Scientist: The target is acyl carrier protein from Paraburkholderia.

Its sequence is: MQTNIEERVRTILAAQFCVEAGEIDLAANLEDAYTCDSLDLLEVTITVEDEFGIEIPDEPMWAMKTGQQIVDYVTAAVSEKATAA

The starting minibinder is: SPSNMSLEELIEFLKAQLEAIKDTKMSKEEKIALLESIFIIARREFDRRGMRRKFDKARERFHQLLAAIKNEDQAAINRLVDELVEILDRKNQ

Computed backbone of the complex, before any changes:
């Protein structure tokens, strides 16, 4: 079971938006909170794929708007990958 | 699918999709969706192929093109598409 997923997602978001990880509000709509466009959000999700060694289908990729949604998705995907291994 | 394309096929595919954004008959929403698709494909495939540097050179132009589309600035759209095509077409990246 992968731990520290929330912390690792916070680090990715913080790097993307040039803020401290502790400043990330996981519940906030990222485009609203961090002066970013839709391409920034898409790049975050691709960076998440790279960090966790997962593939995110197009539908979830377009649907995830908050850090919490990303954390929840990654948690489930990492659990599935570990079980399949 | 993009993952099955040779590098040459991928580059030509991305260039063709970018050129389509110049079409004045395509709605703003259609242009945005197409640009977002191009961005995802480019980001994933260049990284997977060890060519992240080519994507990095293009990144800012993608953002500028999105803004130009939202502003309906056709002259900027045309110019930024041409700049992106040139970046993708460079063989030493």

Colleague: All structures here are predicted, and the binding outcomes are computed from them rather than measured.

Scientist: Assume Phe39Leu/Phe62Ile is introduced into the binder. Is binding predicted to drop?

Colleague: Yes, it's predicted to drop, so the starting design remains our template. In binder helix 2, Phe39 rests against the target's Leu39, Leu42 and Glu43, whereas the smaller leucine only grazes Leu42. Ile62, in helix 3, makes better contact with target Leu39, but that apparently can't replace what the ring at 39 provides.

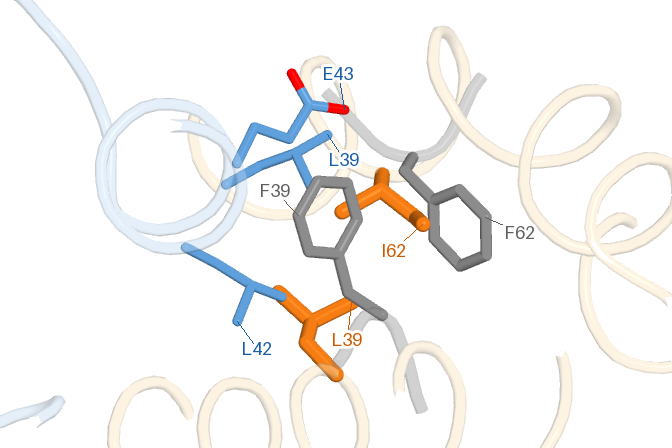
Phe39Leu/Phe62Ile, with old side chains in gray, new ones in orange, and target Leu39, Leu42 and Glu43 in blue. Each close-up shows one of several predicted models, with close polar atoms joined by dashes; the text counts only contacts that most of the models share.

Scientist: Is binding diminished in the Ile40Val/Phe62Leu mutant?

Colleague: No, predicted binding is enhanced, and this becomes the template. Val40, in helix 2, keeps isoleucine's contacts with target Leu42, Met61 and Trp62 and adds Ile46, while binder residue 62 still only brushes target Leu39. The binder's Arg44 loses its salt bridge to target Asp58. Valine may fit this hydrophobic patch more neatly, though neither swap is tested alone.

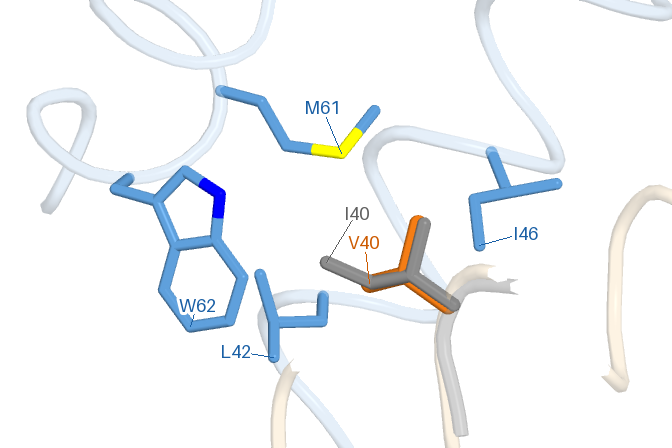
Ile40Val beside target Leu42, Ile46, Met61 and Trp62.

Scientist: Does the Glu36Gln/Phe55Tyr mutant hold on to the target more tightly?

Colleague: Seemingly not; its modelled grip loosens. In helix 2, Gln36 keeps glutamate's hydrogen bond to target Ser38 but loses touch with target Leu39 and Trp62. The binder's Val40 also parts from that tryptophan. Tyr55, in helix 3, gains a hydrogen bond to target Glu43, which perhaps counts for less than the lost packing.

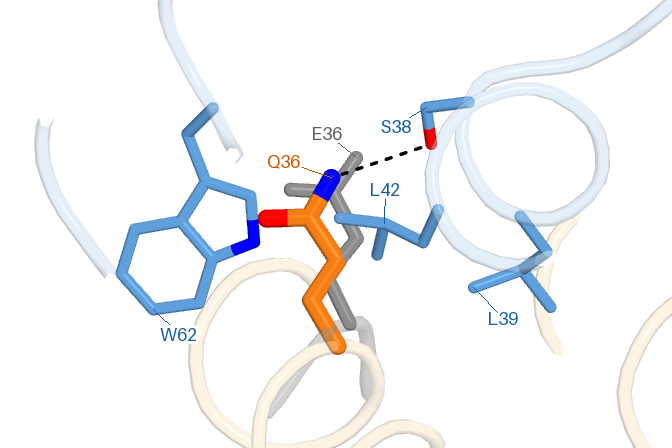
Glu36Gln with target Ser38, Leu39, Leu42 and Trp62.

Scientist: Is Ala33Ile/His63Lys an upgrade over the template?

Colleague: No, it's predicted to be a sideways move, and isn't kept. The binder's His63, in helix 3, hydrogen-bonds to target Asp37 and nestles against Asp37, Leu39 and Asp40. Lysine exchanges those contacts for salt bridges to both aspartates, plausibly an even trade. Binder position 33, in helix 2, makes no lasting contact either way.

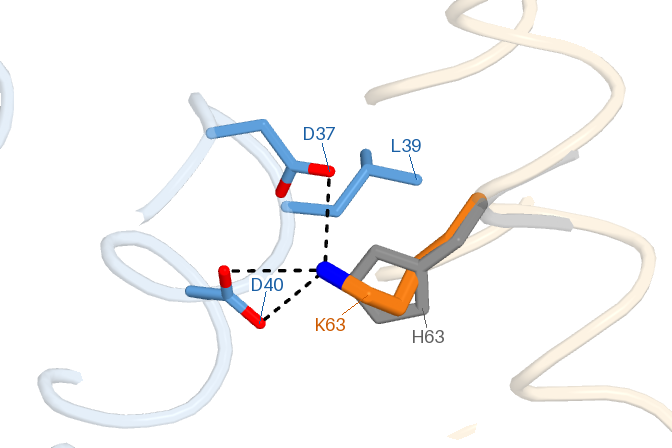
His63Lys near target Asp37, Leu39 and Asp40.

Scientist: Suppose we introduce Ser37Arg/Phe39Tyr. Is binding predicted to fall?

Colleague: No, it's predicted to rise, and both helix 2 swaps join the template. Where Ser37 hardly reaches target Trp62, Arg37 lies against it and forms a salt bridge with target Asp58. Tyr39 preserves the ring's contacts with target Leu39 and Glu43 and adds a hydrogen bond to that glutamate. Both combine packing with a polar partner for an acidic group, so either could be responsible.

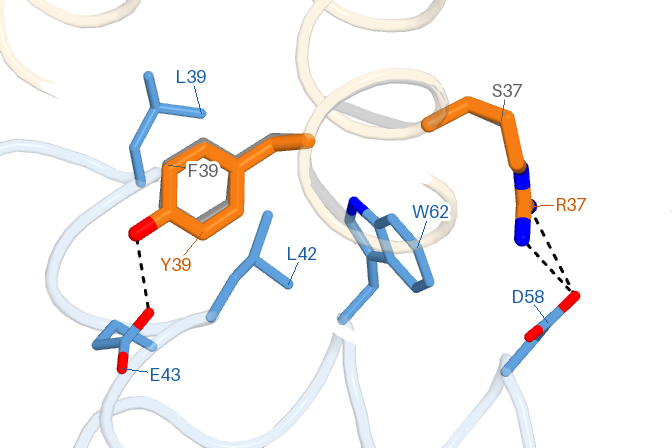
Ser37Arg/Phe39Tyr with target Leu39, Leu42, Glu43, Asp58 and Trp62.

Scientist: Is binding diminished in the Glu36Gln/Tyr39Glu mutant?

Colleague: Yes, predicted binding is greatly diminished. The binder's Glu39 gives up tyrosine's hydrogen bond and puts a negative charge beside target Glu43, which probably repels it. Gln36 lacks the hydrogen bond that Glu36 makes to target Trp62 in this template. The binder's Arg37 also loses hold of target Asp58 and Trp62, so the disruption extends beyond the swapped residues.

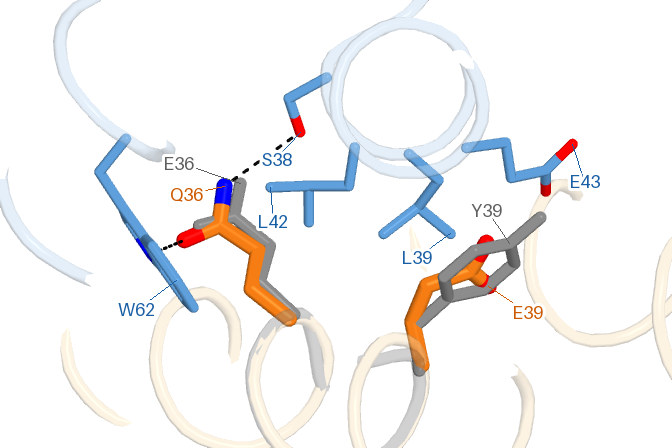
Glu36Gln/Tyr39Glu beside target Ser38, Leu39, Leu42, Glu43 and Trp62.

Scientist: Does His63Asn/Leu66Asn give a tighter hold?

Colleague: Seemingly not; the predicted hold is weaker. In helix 3, Asn63 loses histidine's contacts with target Asp37 and Asp40 and only skims Leu39. Asn66 still meets target Leu39 and hydrogen-bonds to Asp37, where leucine simply rests against both. Short polar side chains may cover the target's leucine less well than the originals do.

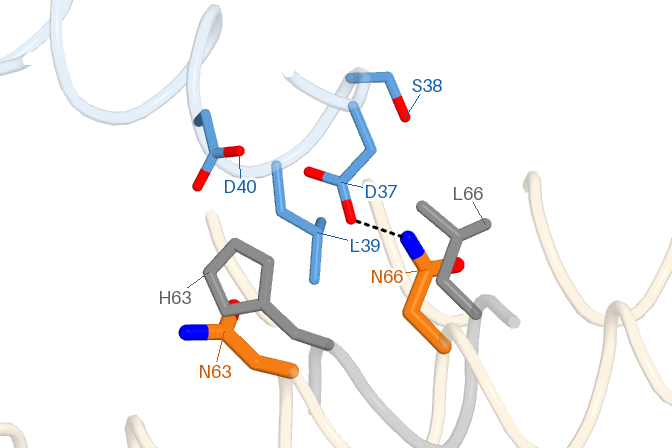
His63Asn/Leu66Asn with target Asp37, Ser38, Leu39 and Asp40.

Scientist: Would Ala58Met/Arg61Pro be an upgrade for binding?

Colleague: No, the prediction is a sideways move, and the template stands. Neither helix 3 position engages the target steadily, before or after. Proline usually strains a helix because it lacks a backbone amide hydrogen, but no cost appears in the computed binding.

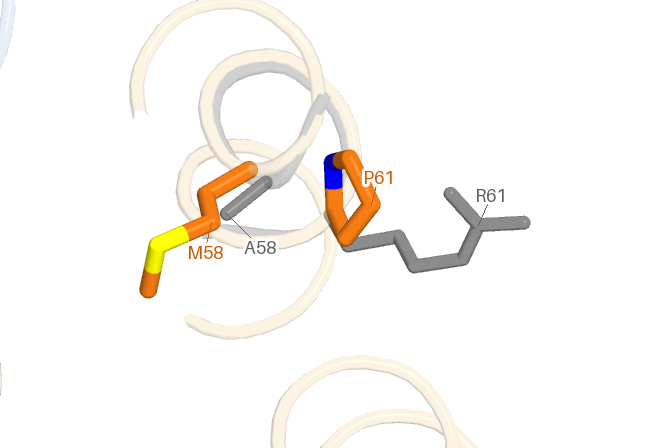
Ala58Met/Arg61Pro, with no target residue close enough to draw.

Scientist: Assume Lys70Gln/Arg90Gln goes in. Is binding expected to drop?

Colleague: No, it's expected to stay level, and the swaps are left out. The binder's Lys70 is in helix 3 and Arg90 is in a loop; neither they nor the glutamines make steady target contact. Removing positive charge away from the interface seems to matter little, even against this acidic target.

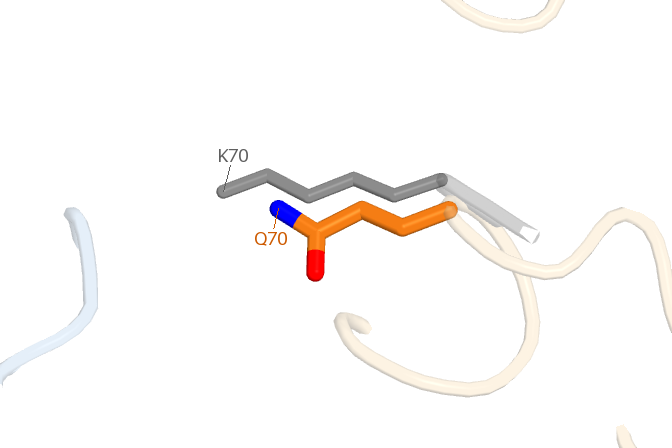
Lys70Gln, with no target residue near enough to show.

Scientist: Is binding diminished with Val40Leu/Asp47Pro?

Colleague: Yes, it's diminished in the prediction. The binder's Leu40 retains target Ile46 and Trp62 but loses valine's contacts with Leu42 and Met61. The binder's Glu36 and Arg37 also lose interactions with that tryptophan. Pro47 removes a negative charge near target Asp50, which should be welcome, but it may distort helix 2. Leucine's shape, the proline or both could be at fault.

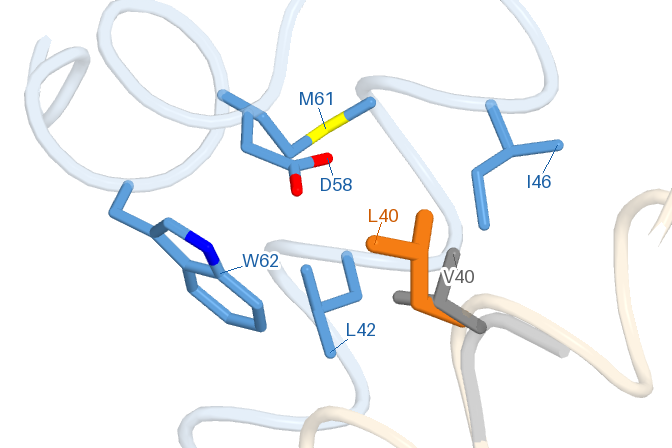
Val40Leu among target Leu42, Ile46, Asp58, Met61 and Trp62.

Scientist: Does the Arg43Asn/His63Asn mutant grip more tightly?

Colleague: Seemingly not; its computed grip loosens sharply. From helix 2, the binder's Arg43 forms salt bridges with target Glu43 and Asp50 while lying along Ile46. The shorter, neutral asparagine still touches that isoleucine and hydrogen-bonds to the glutamate, but the bridges are gone. Meanwhile, the binder's Asn63 again loses the hydrogen bond to target Asp37, so both helices give something up.

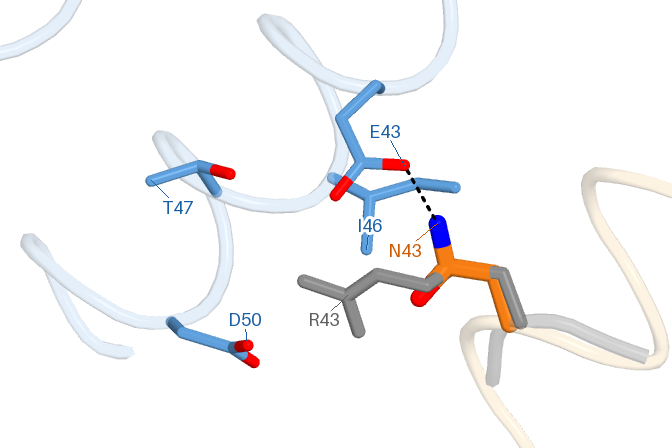
Arg43Asn facing target Glu43, Ile46, Thr47 and Asp50.

Scientist: Is Arg44Glu/Arg59Ile an upgrade on the template?

Colleague: No, it's a predicted downgrade. Arg44, in binder helix 2, pairs with target Glu49 and hydrogen-bonds to the backbone of target Ile56. Glutamate loses both interactions and, though it touches target Ile46, brings a like charge close to Glu49. In helix 3, Ile59 abandons arginine's salt bridge to target Glu43. Each swap plausibly worsens the match of charges.

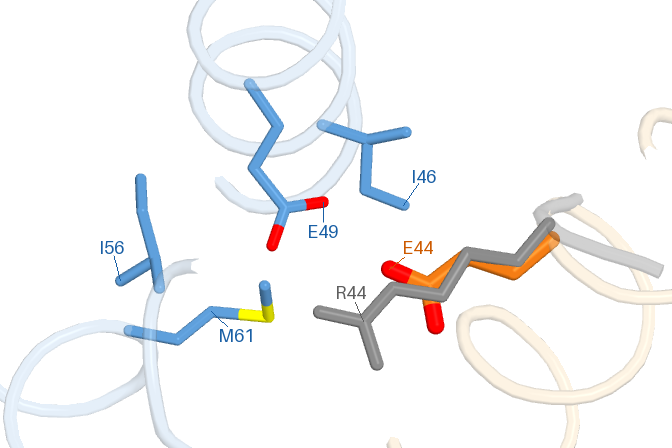
Arg44Glu with target Ile46, Glu49, Ile56 and Met61.

Scientist: Say Arg37Met/His63Tyr is introduced. Is binding predicted to drop?

Colleague: Yes, it's predicted to drop steeply. The binder's Met37 cannot form arginine's salt bridge with target Asp58 and scarcely meets Trp62. Tyr63 remains well engaged, exchanging histidine's hydrogen bond to target Asp37 for bonds to Asp40, including its backbone. However, the binder's Arg59 loses its bridge to target Glu43. The missing charge pairs may explain the decline, though tyrosine's bulk could contribute.

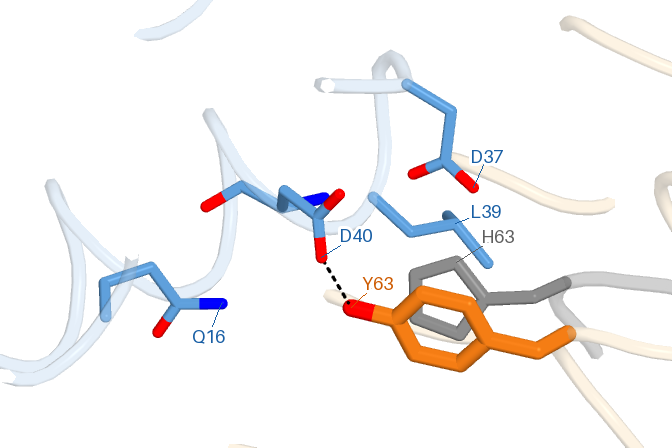
His63Tyr near target Gln16, Asp37, Leu39 and Asp40.

Scientist: Is binding diminished in the Leu7Ala/Lys91Pro mutant?

Colleague: No, predicted binding is undiminished, though no better, so the template stays. Binder position 7, in helix 1, and position 91, in a loop, have no stable target contact in either form. The binder's Arg52 loses a salt bridge to target Glu43, suggesting that this particular pairing is dispensable.

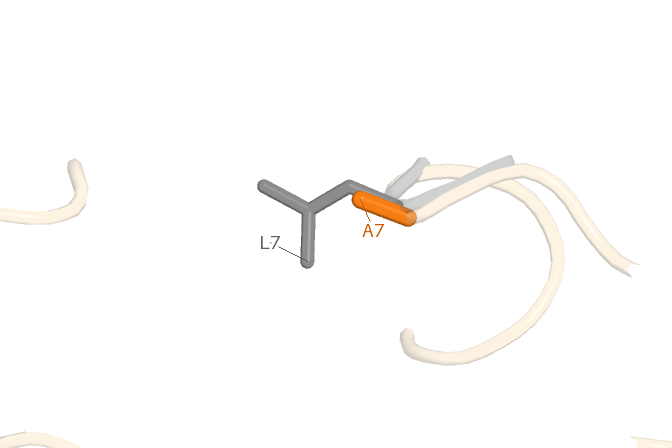
Leu7Ala, with no target residue within drawing distance.

Scientist: Does Phe13Tyr/Thr24Val hold the target more firmly?

Colleague: Seemingly not; its modelled grip stays similar, and neither swap is retained. The binder gains a hydroxyl in helix 1 and loses one in a loop, but neither the old nor the new side chains settle against the target.

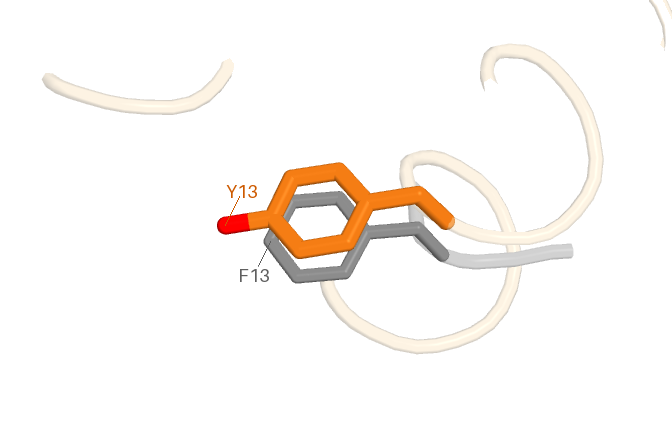
Phe13Tyr, with no target residue close enough to appear.

Scientist: Is Ser6Thr/Arg61Pro a step up from the template?

Colleague: No, it's another predicted step sideways, so nothing carries forward. Thr6 adds a methyl group in a binder loop, and Pro61 again sits in helix 3. Like the residues they replace, neither has a steady partner on the target.

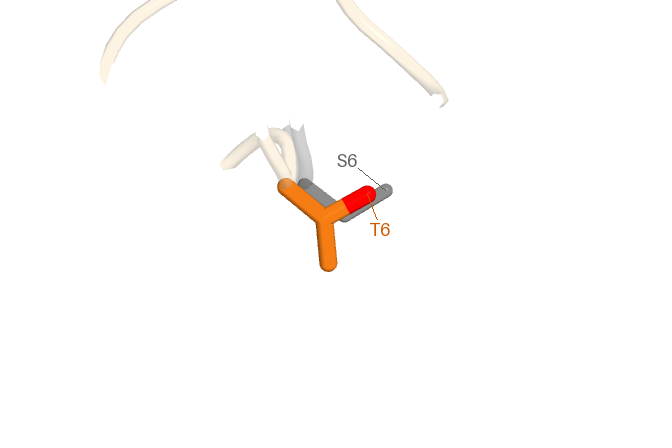
Ser6Thr, with no target residue near enough to include.

Scientist: Assume we make Tyr39Pro/Leu66Ile. Is binding expected to fall?

Colleague: Yes, it's expected to fall a long way. The binder's Pro39 loses tyrosine's packing and its hydrogen bond to target Glu43, leaving only glancing contact with target Leu39 and Leu42. Nearby, the binder's Glu36 loses its hydrogen bonds to target Ser38 and Trp62, as might happen if proline disturbs helix 2. Ile66 keeps leucine's contact with target Asp37 but lets go of Leu39.

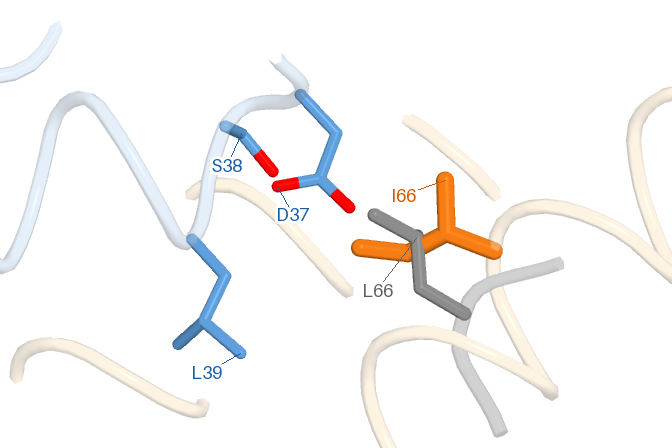
Leu66Ile beside target Asp37, Ser38 and Leu39.

Scientist: Is binding diminished in the Tyr39Glu/Val40Met mutant?

Colleague: Yes, computed binding is severely diminished. The binder's Glu39 again sits near target Glu43, and the binder's Arg43 loses its salt bridge to that residue. Met40 keeps target Met61 and Trp62 but leaves Leu42 and Ile46 for Asp58. Both mutants carrying Glu39 fare very poorly, which points toward charge repulsion, although each includes another swap.

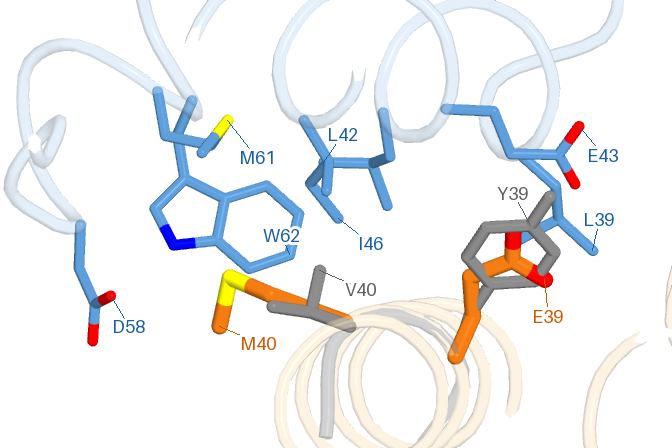
Tyr39Glu/Val40Met with target Leu39, Leu42, Glu43, Ile46, Asp58, Met61 and Trp62.

Scientist: Which design comes out best overall?

Colleague: The one carrying Ser37Arg/Phe39Tyr/Ile40Val/Phe62Leu. It's predicted to bind better than the starting design, and its interface is modelled with confidence.

Its sequence is: SPSNMSLEELIEFLKAQLEAIKDTKMSKEEKIALLERIYVIARREFDRRGMRRKFDKARERLHQLLAAIKNEDQAAINRLVDELVEILDRKNQ

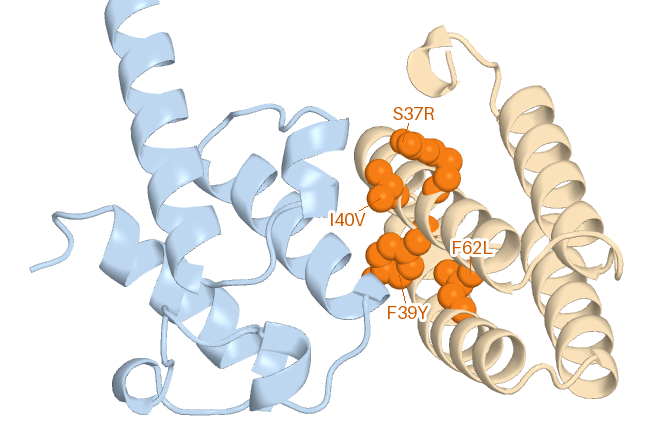
The whole final complex, with the target in pale blue, the binder in pale orange, and side chains that differ from the start as orange spheres.

Scientist: So what does this target want from a binder?

Colleague: The predictions favor a close fit to its hydrophobic patch, surrounded by positive charges and hydrogen-bond donors for its acidic residues. Since the swaps come in pairs, the preferences at individual positions are inferences.

Binder helix 2 carries most of the interface. The favored residues there are an aromatic at 39, especially tyrosine to bond with target Glu43, and a compact valine at 40 against target Leu42, Ile46, Met61 and Trp62. Glutamate at 36 accepts hydrogen bonds from target Ser38 and Trp62, while arginines at 37, 43 and 44 reach target Asp58, Glu43, Asp50 and Glu49.

On helix 3, the predictions favor Arg59 opposite target Glu43, Leu66 against target Leu39, and histidine or lysine at 63 near target Asp37 and Asp40. They disfavor designs with glutamate at binder position 39 or 44, glutamine at 36, leucine or methionine at 40, asparagine at 43, 63 or 66, or proline along the binding stretch of helix 2. Swaps away from the interface leave predicted binding about where it is.